Interviewer: The target is a bacterial PemK/MazF family toxin from a type II toxin-antitoxin system.

Its sequence is: MCEISAPIGAIVRVWFPESEAVMVPGPKFRPVLVLEVATRSDGRREALVAYGTSQNTRSCGLGEFTVKSGDVHCLDRDTKFCLTRAVWLPLTRQYFYTGRAQPAPESLRGASMASFFRAAKEARLV

The starting minibinder is: RPIPLALILKLQQAIEQGDSREAVRAIFERVIRRLRRSGNSSETEEEAESLYRRYLRRRRRRR

A model of the two together, with the target as the first chain:
């Protein structure tokens, strides 16, 4: 019924962990940007996802950029993605599911590409 | 090394900006080389190839 769809460049929601040292689902189902998808040697898939927040979206620090809610349907508020705060998560229901199917994922659009590249350079991801 | 999303978006940006066929091809080839060198998943390479294939389909090629 529900399959985990998190293609590269998609904006999806996950139970983002509060700490990378303790990899458990976090308390909030929040937007993230999928930076990379990989398959482990045992065949399990993982995604590198960047933290998203609707707070302080008009003030971007180093490695941060904002996607306007008007540019994508899956965001009800402007969302700031922090490219310096990314974690690898297994592509499993534990992190990507709330008991309801997520809408089809939307990908980063051309309007946000320039701000993404500026932020990615600041985060030394390019 | 650049993250795979940045490589995909560079190709997409070149296509959307209307860069020449030669420029888009050069970017695509560079993206594929970098993805292979970084040990990326075949899934990311397939995404880049799919994007380039759709681009070529939408255009007439000069021979």
């Amino acid at each position: 019924m529900c399959e985990i769809s998190a293609p590269i460049g998609a904006i999806v929601r996950v139970w983002f962990p509060e700490s990378e040292a303790v990899m458990v689902p976090g308390p909030k189902f929040r937007p993230v940007l999928v930076l990379e998808v990989a398959t482990r040697s045992d065949g399990r898939r993982e995604a590198l996802v960047a933290y998203g927040t609707s707070q302080n979206t008009r003030s971007c620090g180093l490695g941060e950029f904002t996607v306007k809610s008007g540019d994508v349907h899956c965001l009800d508020r402007d969302t700031k993605f922090c490219l310096t705060r990314a974690v690898w998560l297994p592509l499993t229901r534990q992190y990507f599911y709330t008991g309801r199917a997520q809408p089809a994922p939307e990908s980063l659009r051309g309007a946000s590409m320039a701000s993404f590249f500026r932020a990615a350079k600041e985060a030394r991801l390019v | 090394r650049p993250i795979p999303l940045a490589l995909i978006l560079k190709l997409q940006q070149a296509i959307e900006q209307g860069d020449s066929r030669e420029a888009v091809r050069a970017i695509f080839e560079r993206v594929i080389r970098r993805l292979r060198r970084s040990g990326n998943s075949s899934e990311t390479e397939e995404e880049a190839e799919s994007l380039y294939r759709r681009y070529l389909r939408r255009r007439r090629r000069r021979r």

Designer: All structures and effects on binding discussed here are computed by a model rather than measured.

Interviewer: What does P4A do in the first round?

Designer: The modelled interface improves, and A4 enters the parent sequence. In the binder's first helix, alanine keeps proline's contact with target E36 and adds a backbone hydrogen bond to it, plausibly because it has the amide hydrogen that proline lacks. Binder I3 also reaches E36, while binder S41 loses its hydrogen bond to the backbone of target V37.

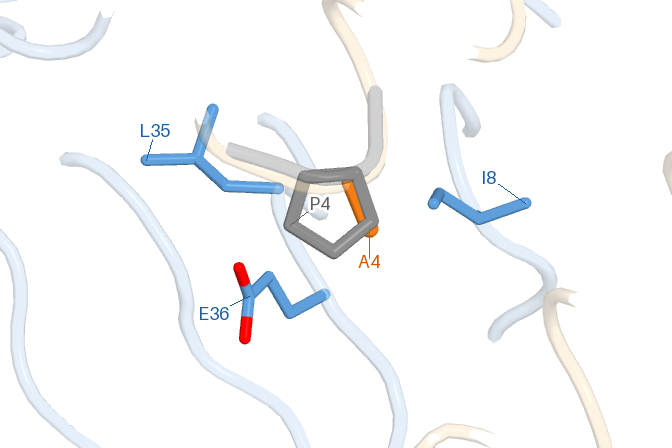
P4A beside target I8, L35 and E36, with the old side chain gray, the new one orange and target residues blue. Only one of the repeated predictions is pictured each time, with dashes for its possible hydrogen bonds; a bond that most other predictions lack is treated as absent in the text.

Interviewer: What about Q12G, further along that helix?

Designer: Predicted binding is weaker, so Q12 stays. Glutamine rests against target M113, whereas glycine makes no lasting contact and generally favors helices less. Binder I3 also loses target E36, and new contacts with target V126 and I8 apparently don't compensate.

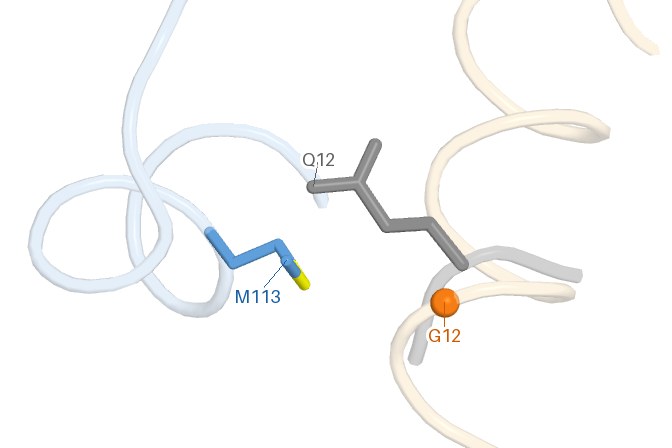
Q12G with target M113.

Interviewer: How does N40Y, in a binder loop, fare?

Designer: It is expected to be a stronger binder and is carried forward. Asparagine only grazes target V37, A38 and T39, and tyrosine only grazes target E36, so direct contacts explain little. The benefit may be indirect: binder P2 now meets target V126, and binder S41 regains its hydrogen bond to V37.

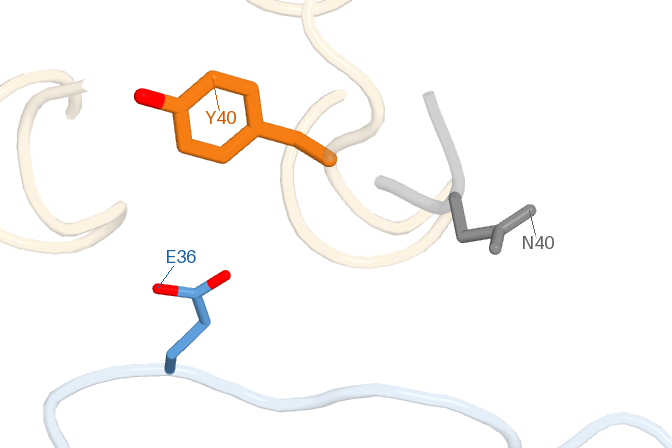
N40Y near target E36, with the old binder laid onto the new pose.

Interviewer: And L9Y, in the first helix?

Designer: The modelled interface deteriorates sharply, and leucine remains. It lies against M113, F116 and F117 on a target helix. Tyrosine keeps M113 and F117 but trades F116 for target A114. Its bulk or its polar hydroxyl may suit this hydrophobic patch poorly.

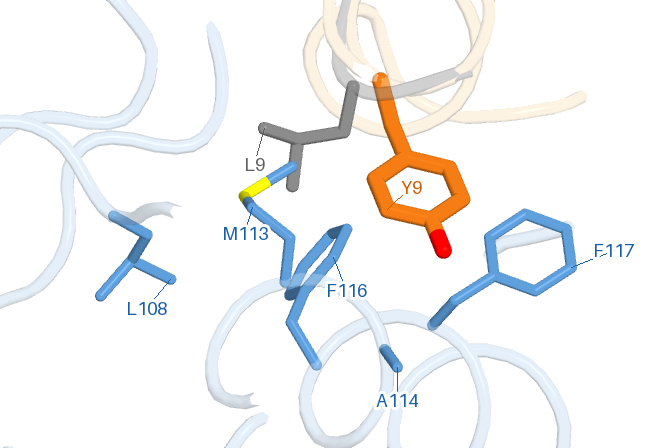
L9Y with target L108, M113, A114, F116 and F117.

Interviewer: What comes of Q13L?

Designer: Predicted binding is about the same, so the parent sequence keeps Q13. Either side chain touches target M113 from the first helix, and the more hydrophobic one finds no new partner.

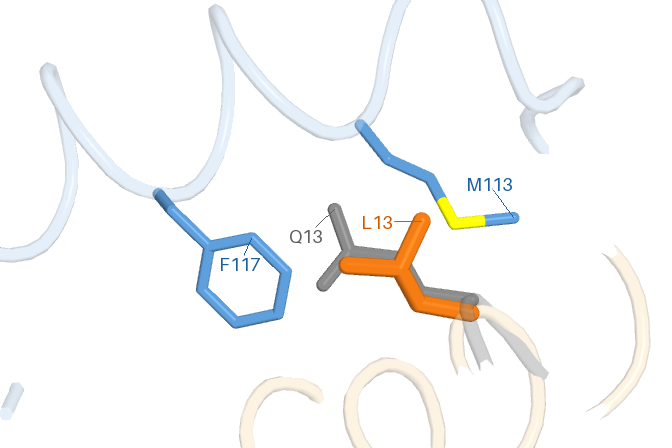
Q13L with target M113 and F117.

Interviewer: What does I3L do in the binder's opening loop?

Designer: Predicted binding is much weaker, and I3 is retained. Both isomers contact target L35 and L125 and form a backbone hydrogen bond with L125, but leucine loses target E36 and L48. Nearby, binder P2 lets go of target V126, and binder A4 of E36. Isoleucine's branching close to the backbone may hold this whole stretch in place.

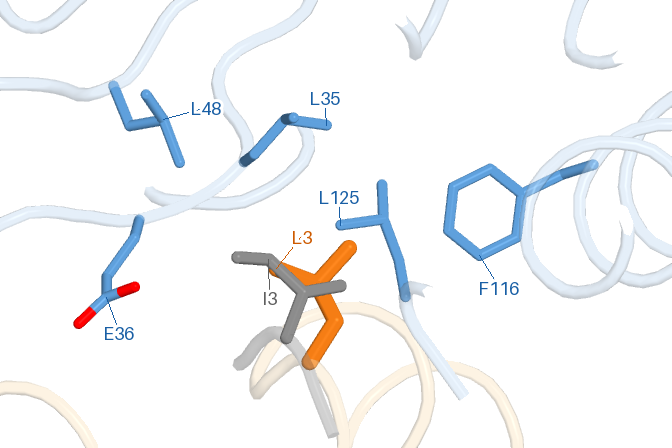
I3L with target L35, E36, L48, F116 and L125.

Interviewer: How about E47Q, in the third helix?

Designer: The modelled interface improves, and Q47 joins the parent sequence. Glutamate has no stable partner, while glutamine lies against target I8 and hydrogen bonds to its backbone. A neutral amide probably sits more comfortably beside this hydrophobic loop residue than a charge does. Binder Q12 also gains a hydrogen bond to the backbone of target L108.

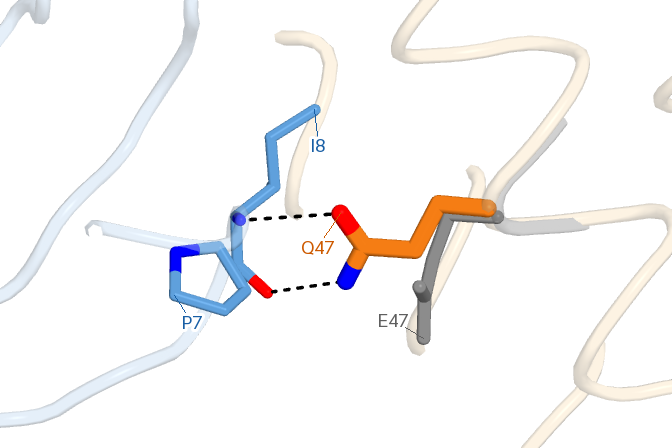
E47Q with target P7 and I8.

Interviewer: What happens with R1D?

Designer: This is expected to be a far weaker binder, so R1 stays. Arginine at the binder's tip forms a salt bridge with target E36. Aspartate carries the same charge as E36, cannot replace that bridge and merely brushes target L125. Binder E16 also loses its hydrogen bond to the backbone of target G110.

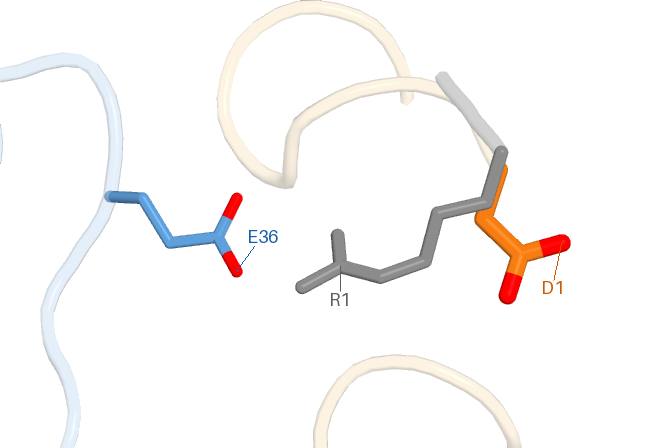
R1D with target E36.

Interviewer: And Q13L on this parent sequence?

Designer: The modelled interface holds roughly level, and the replacement is not adopted. Leucine simply takes over glutamine's contact with target M113.

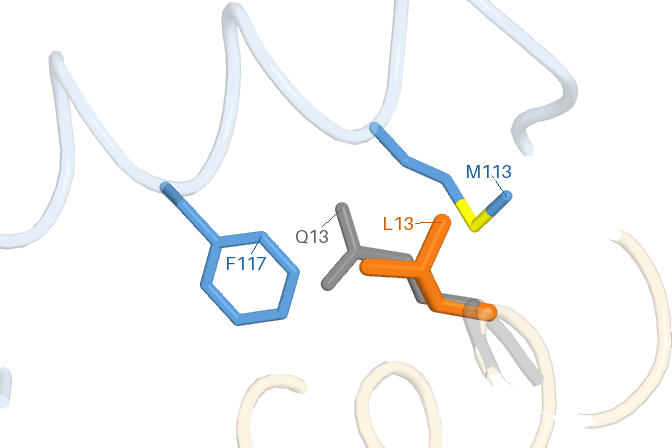
Q13L beside target M113 and F117.

Interviewer: What does Y40N do?

Designer: Predicted binding becomes much weaker, so tyrosine is kept. Both residues only skim target E36, which doesn't explain the difference. The losses are in the binder's first helix, where Q12, Q13 and E16 give up their links to target L108, M113 and G110, respectively. Tyrosine may therefore influence how the whole binder sits.

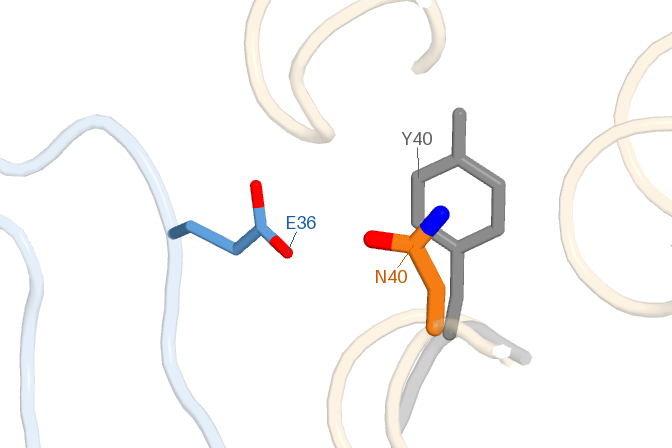
Y40N with target E36.

Interviewer: How does L5A, in the first helix, turn out?

Designer: Predicted binding is stronger, and A5 goes into the parent sequence. Alanine gives up leucine's contacts with target I8, G9, L33 and F116, but still touches the target strand at L35 and keeps the backbone hydrogen bond there. Meanwhile, binder I8 reaches target I8, and binder L9 reaches target G9 and L108. The smaller side chain seems to let its neighbors settle closer.

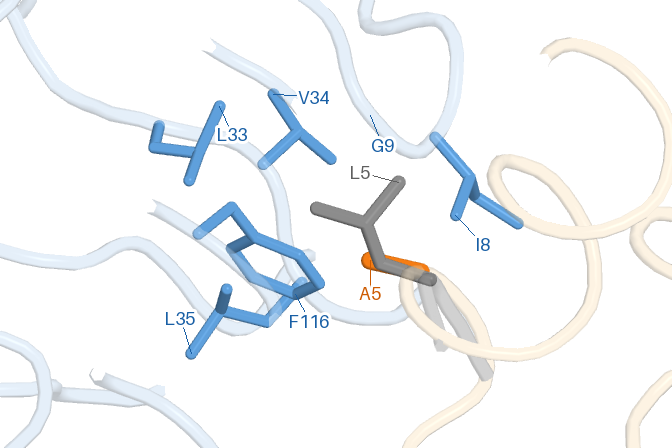
L5A with target I8, G9, L33, V34, L35 and F116.

Interviewer: What about P2Y?

Designer: There is little change in predicted binding, and P2 stays. Proline and tyrosine both meet target V126 from the opening loop, and the larger ring adds no contact.

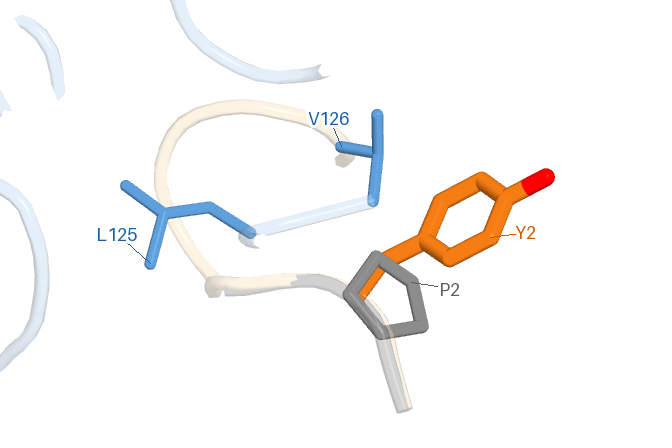
P2Y with target L125 and V126.

Interviewer: What is the effect of L9Q?

Designer: The modelled interface deteriorates greatly, so L9 remains. Leucine now contacts target G9, L108, M113, F116 and F117. Glutamine loses G9 and M113, and binder E43 slips off target V37. Burying a polar amide among these hydrophobic side chains is probably costly.

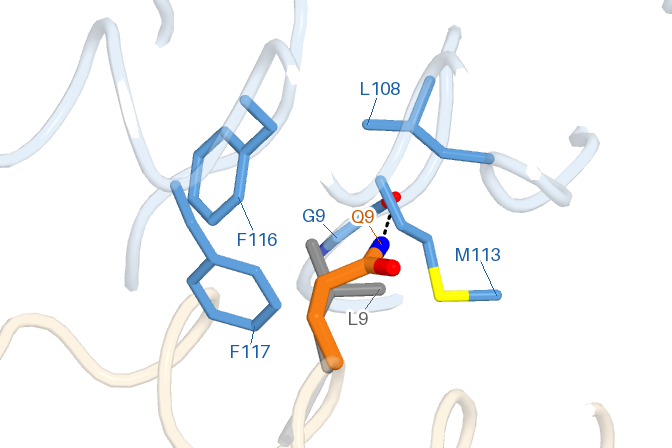
L9Q with target G9, L108, M113, F116 and F117.

Interviewer: And L9F?

Designer: It is expected to bind about as well, and the parent sequence is unchanged. Phenylalanine keeps all of leucine's partners, so an aromatic ring can fit. That points to the hydroxyl as tyrosine's problem, although the L9Y design still has the larger L5, so crowding remains possible there.

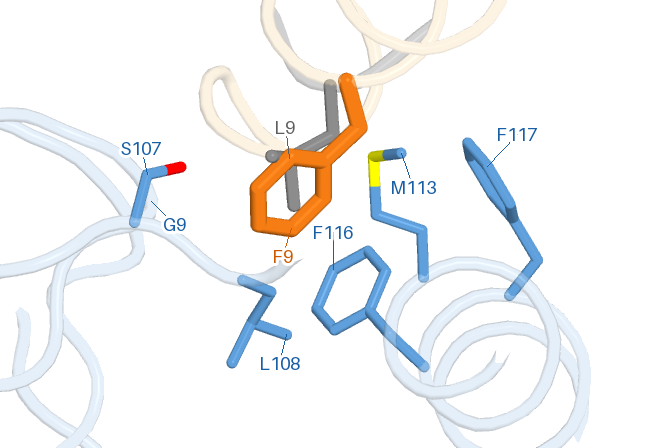
L9F with target G9, S107, L108, M113, F116 and F117.

Interviewer: How does Q12M fare?

Designer: Predicted binding hardly moves, so Q12 is retained. Methionine exchanges the hydrogen bond to target L108 and the contact with target M113 for a contact with target S107. Given the glycine result, having a side chain that reaches the target may matter more than that particular bond.

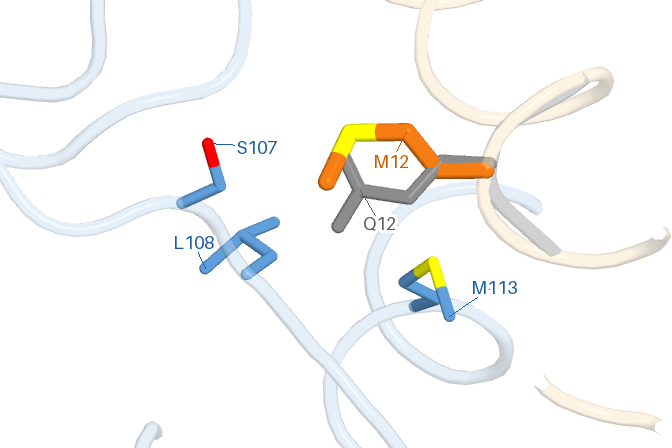
Q12M with target S107, L108 and M113.

Interviewer: What does the round with Q47D show?

Designer: The modelled interface deteriorates, and Q47 stays. Aspartate keeps the contact and hydrogen bond with target I8 but misses target P7. Binder A4 and S41 lose their hydrogen bonds and binder E43 leaves target V37, though binder A6 gains target F116 and binder Y40 bonds to target E36. With both acids behind glutamine, this site appears to prefer a neutral side chain.

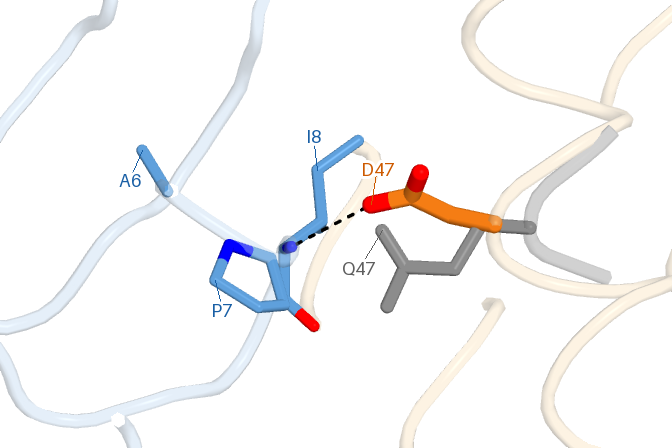
Q47D with target A6, P7 and I8.

Interviewer: What does Q13L do with A5 in place?

Designer: Predicted binding is essentially unchanged, and glutamine stays. Target M113 remains the partner for either residue.

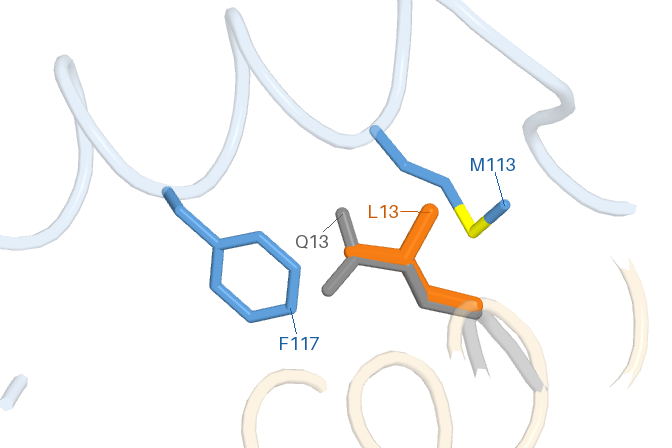
Q13L near target M113 and F117.

Interviewer: And I3D?

Designer: This is expected to be a weaker binder, so I3 is kept. Isoleucine touches target L35, E36, F116 and L125 and bonds to the L125 backbone, while aspartate holds none of these. Binder P2 loses target V126, and binder A4 its hydrogen bond to E36. A short, charged side chain probably suits this largely hydrophobic spot poorly, though the contacts don't explain why leucine costs more in its round.

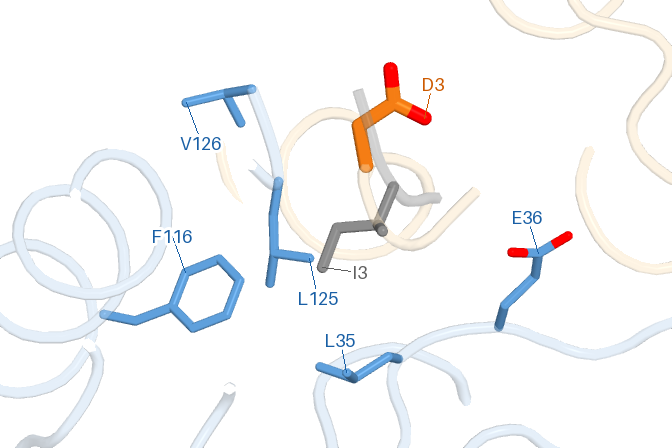
I3D with target L35, E36, F116, L125 and V126.

Interviewer: Which design is best overall?

Designer: The one carrying P4A+L5A+N40Y+E47Q. Its predicted binding is far stronger than the starting design's, and its interface is modelled with confidence.

Its sequence is: RPIAAALILKLQQAIEQGDSREAVRAIFERVIRRLRRSGYSSETEEQAESLYRRYLRRRRRRR

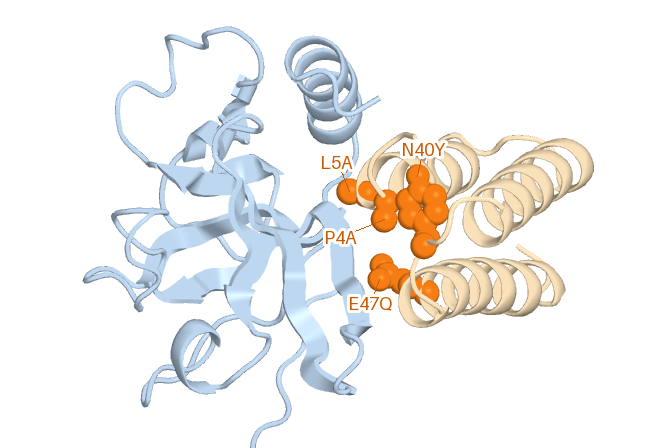
The whole final complex, with the target pale blue, the binder pale orange and side chains that differ from the start as orange spheres.

Interviewer: What does this target want from a binder?

Designer: The predictions favor hydrophobic anchors at binder positions 3 and 9: isoleucine at 3 against target L35, F116 and L125, and leucine or phenylalanine at 9 against target L108, M113, F116 and F117. Between them, they favor alanines at 4 and 5, whose backbones hydrogen bond to target E36 and L35.

Around that core, they favor arginine at 1 to pair with target E36, glutamine or methionine at 12, neutral glutamine at 47 beside target P7 and I8, and tyrosine at 40, whose role seems indirect. Binder positions 2 and 13 tolerate the replacements tried.

They disfavor acids at binder positions 1, 3 and 47, polar groups at 9, leucine at 3 or 5, proline at 4, glycine at 12 and asparagine at 40.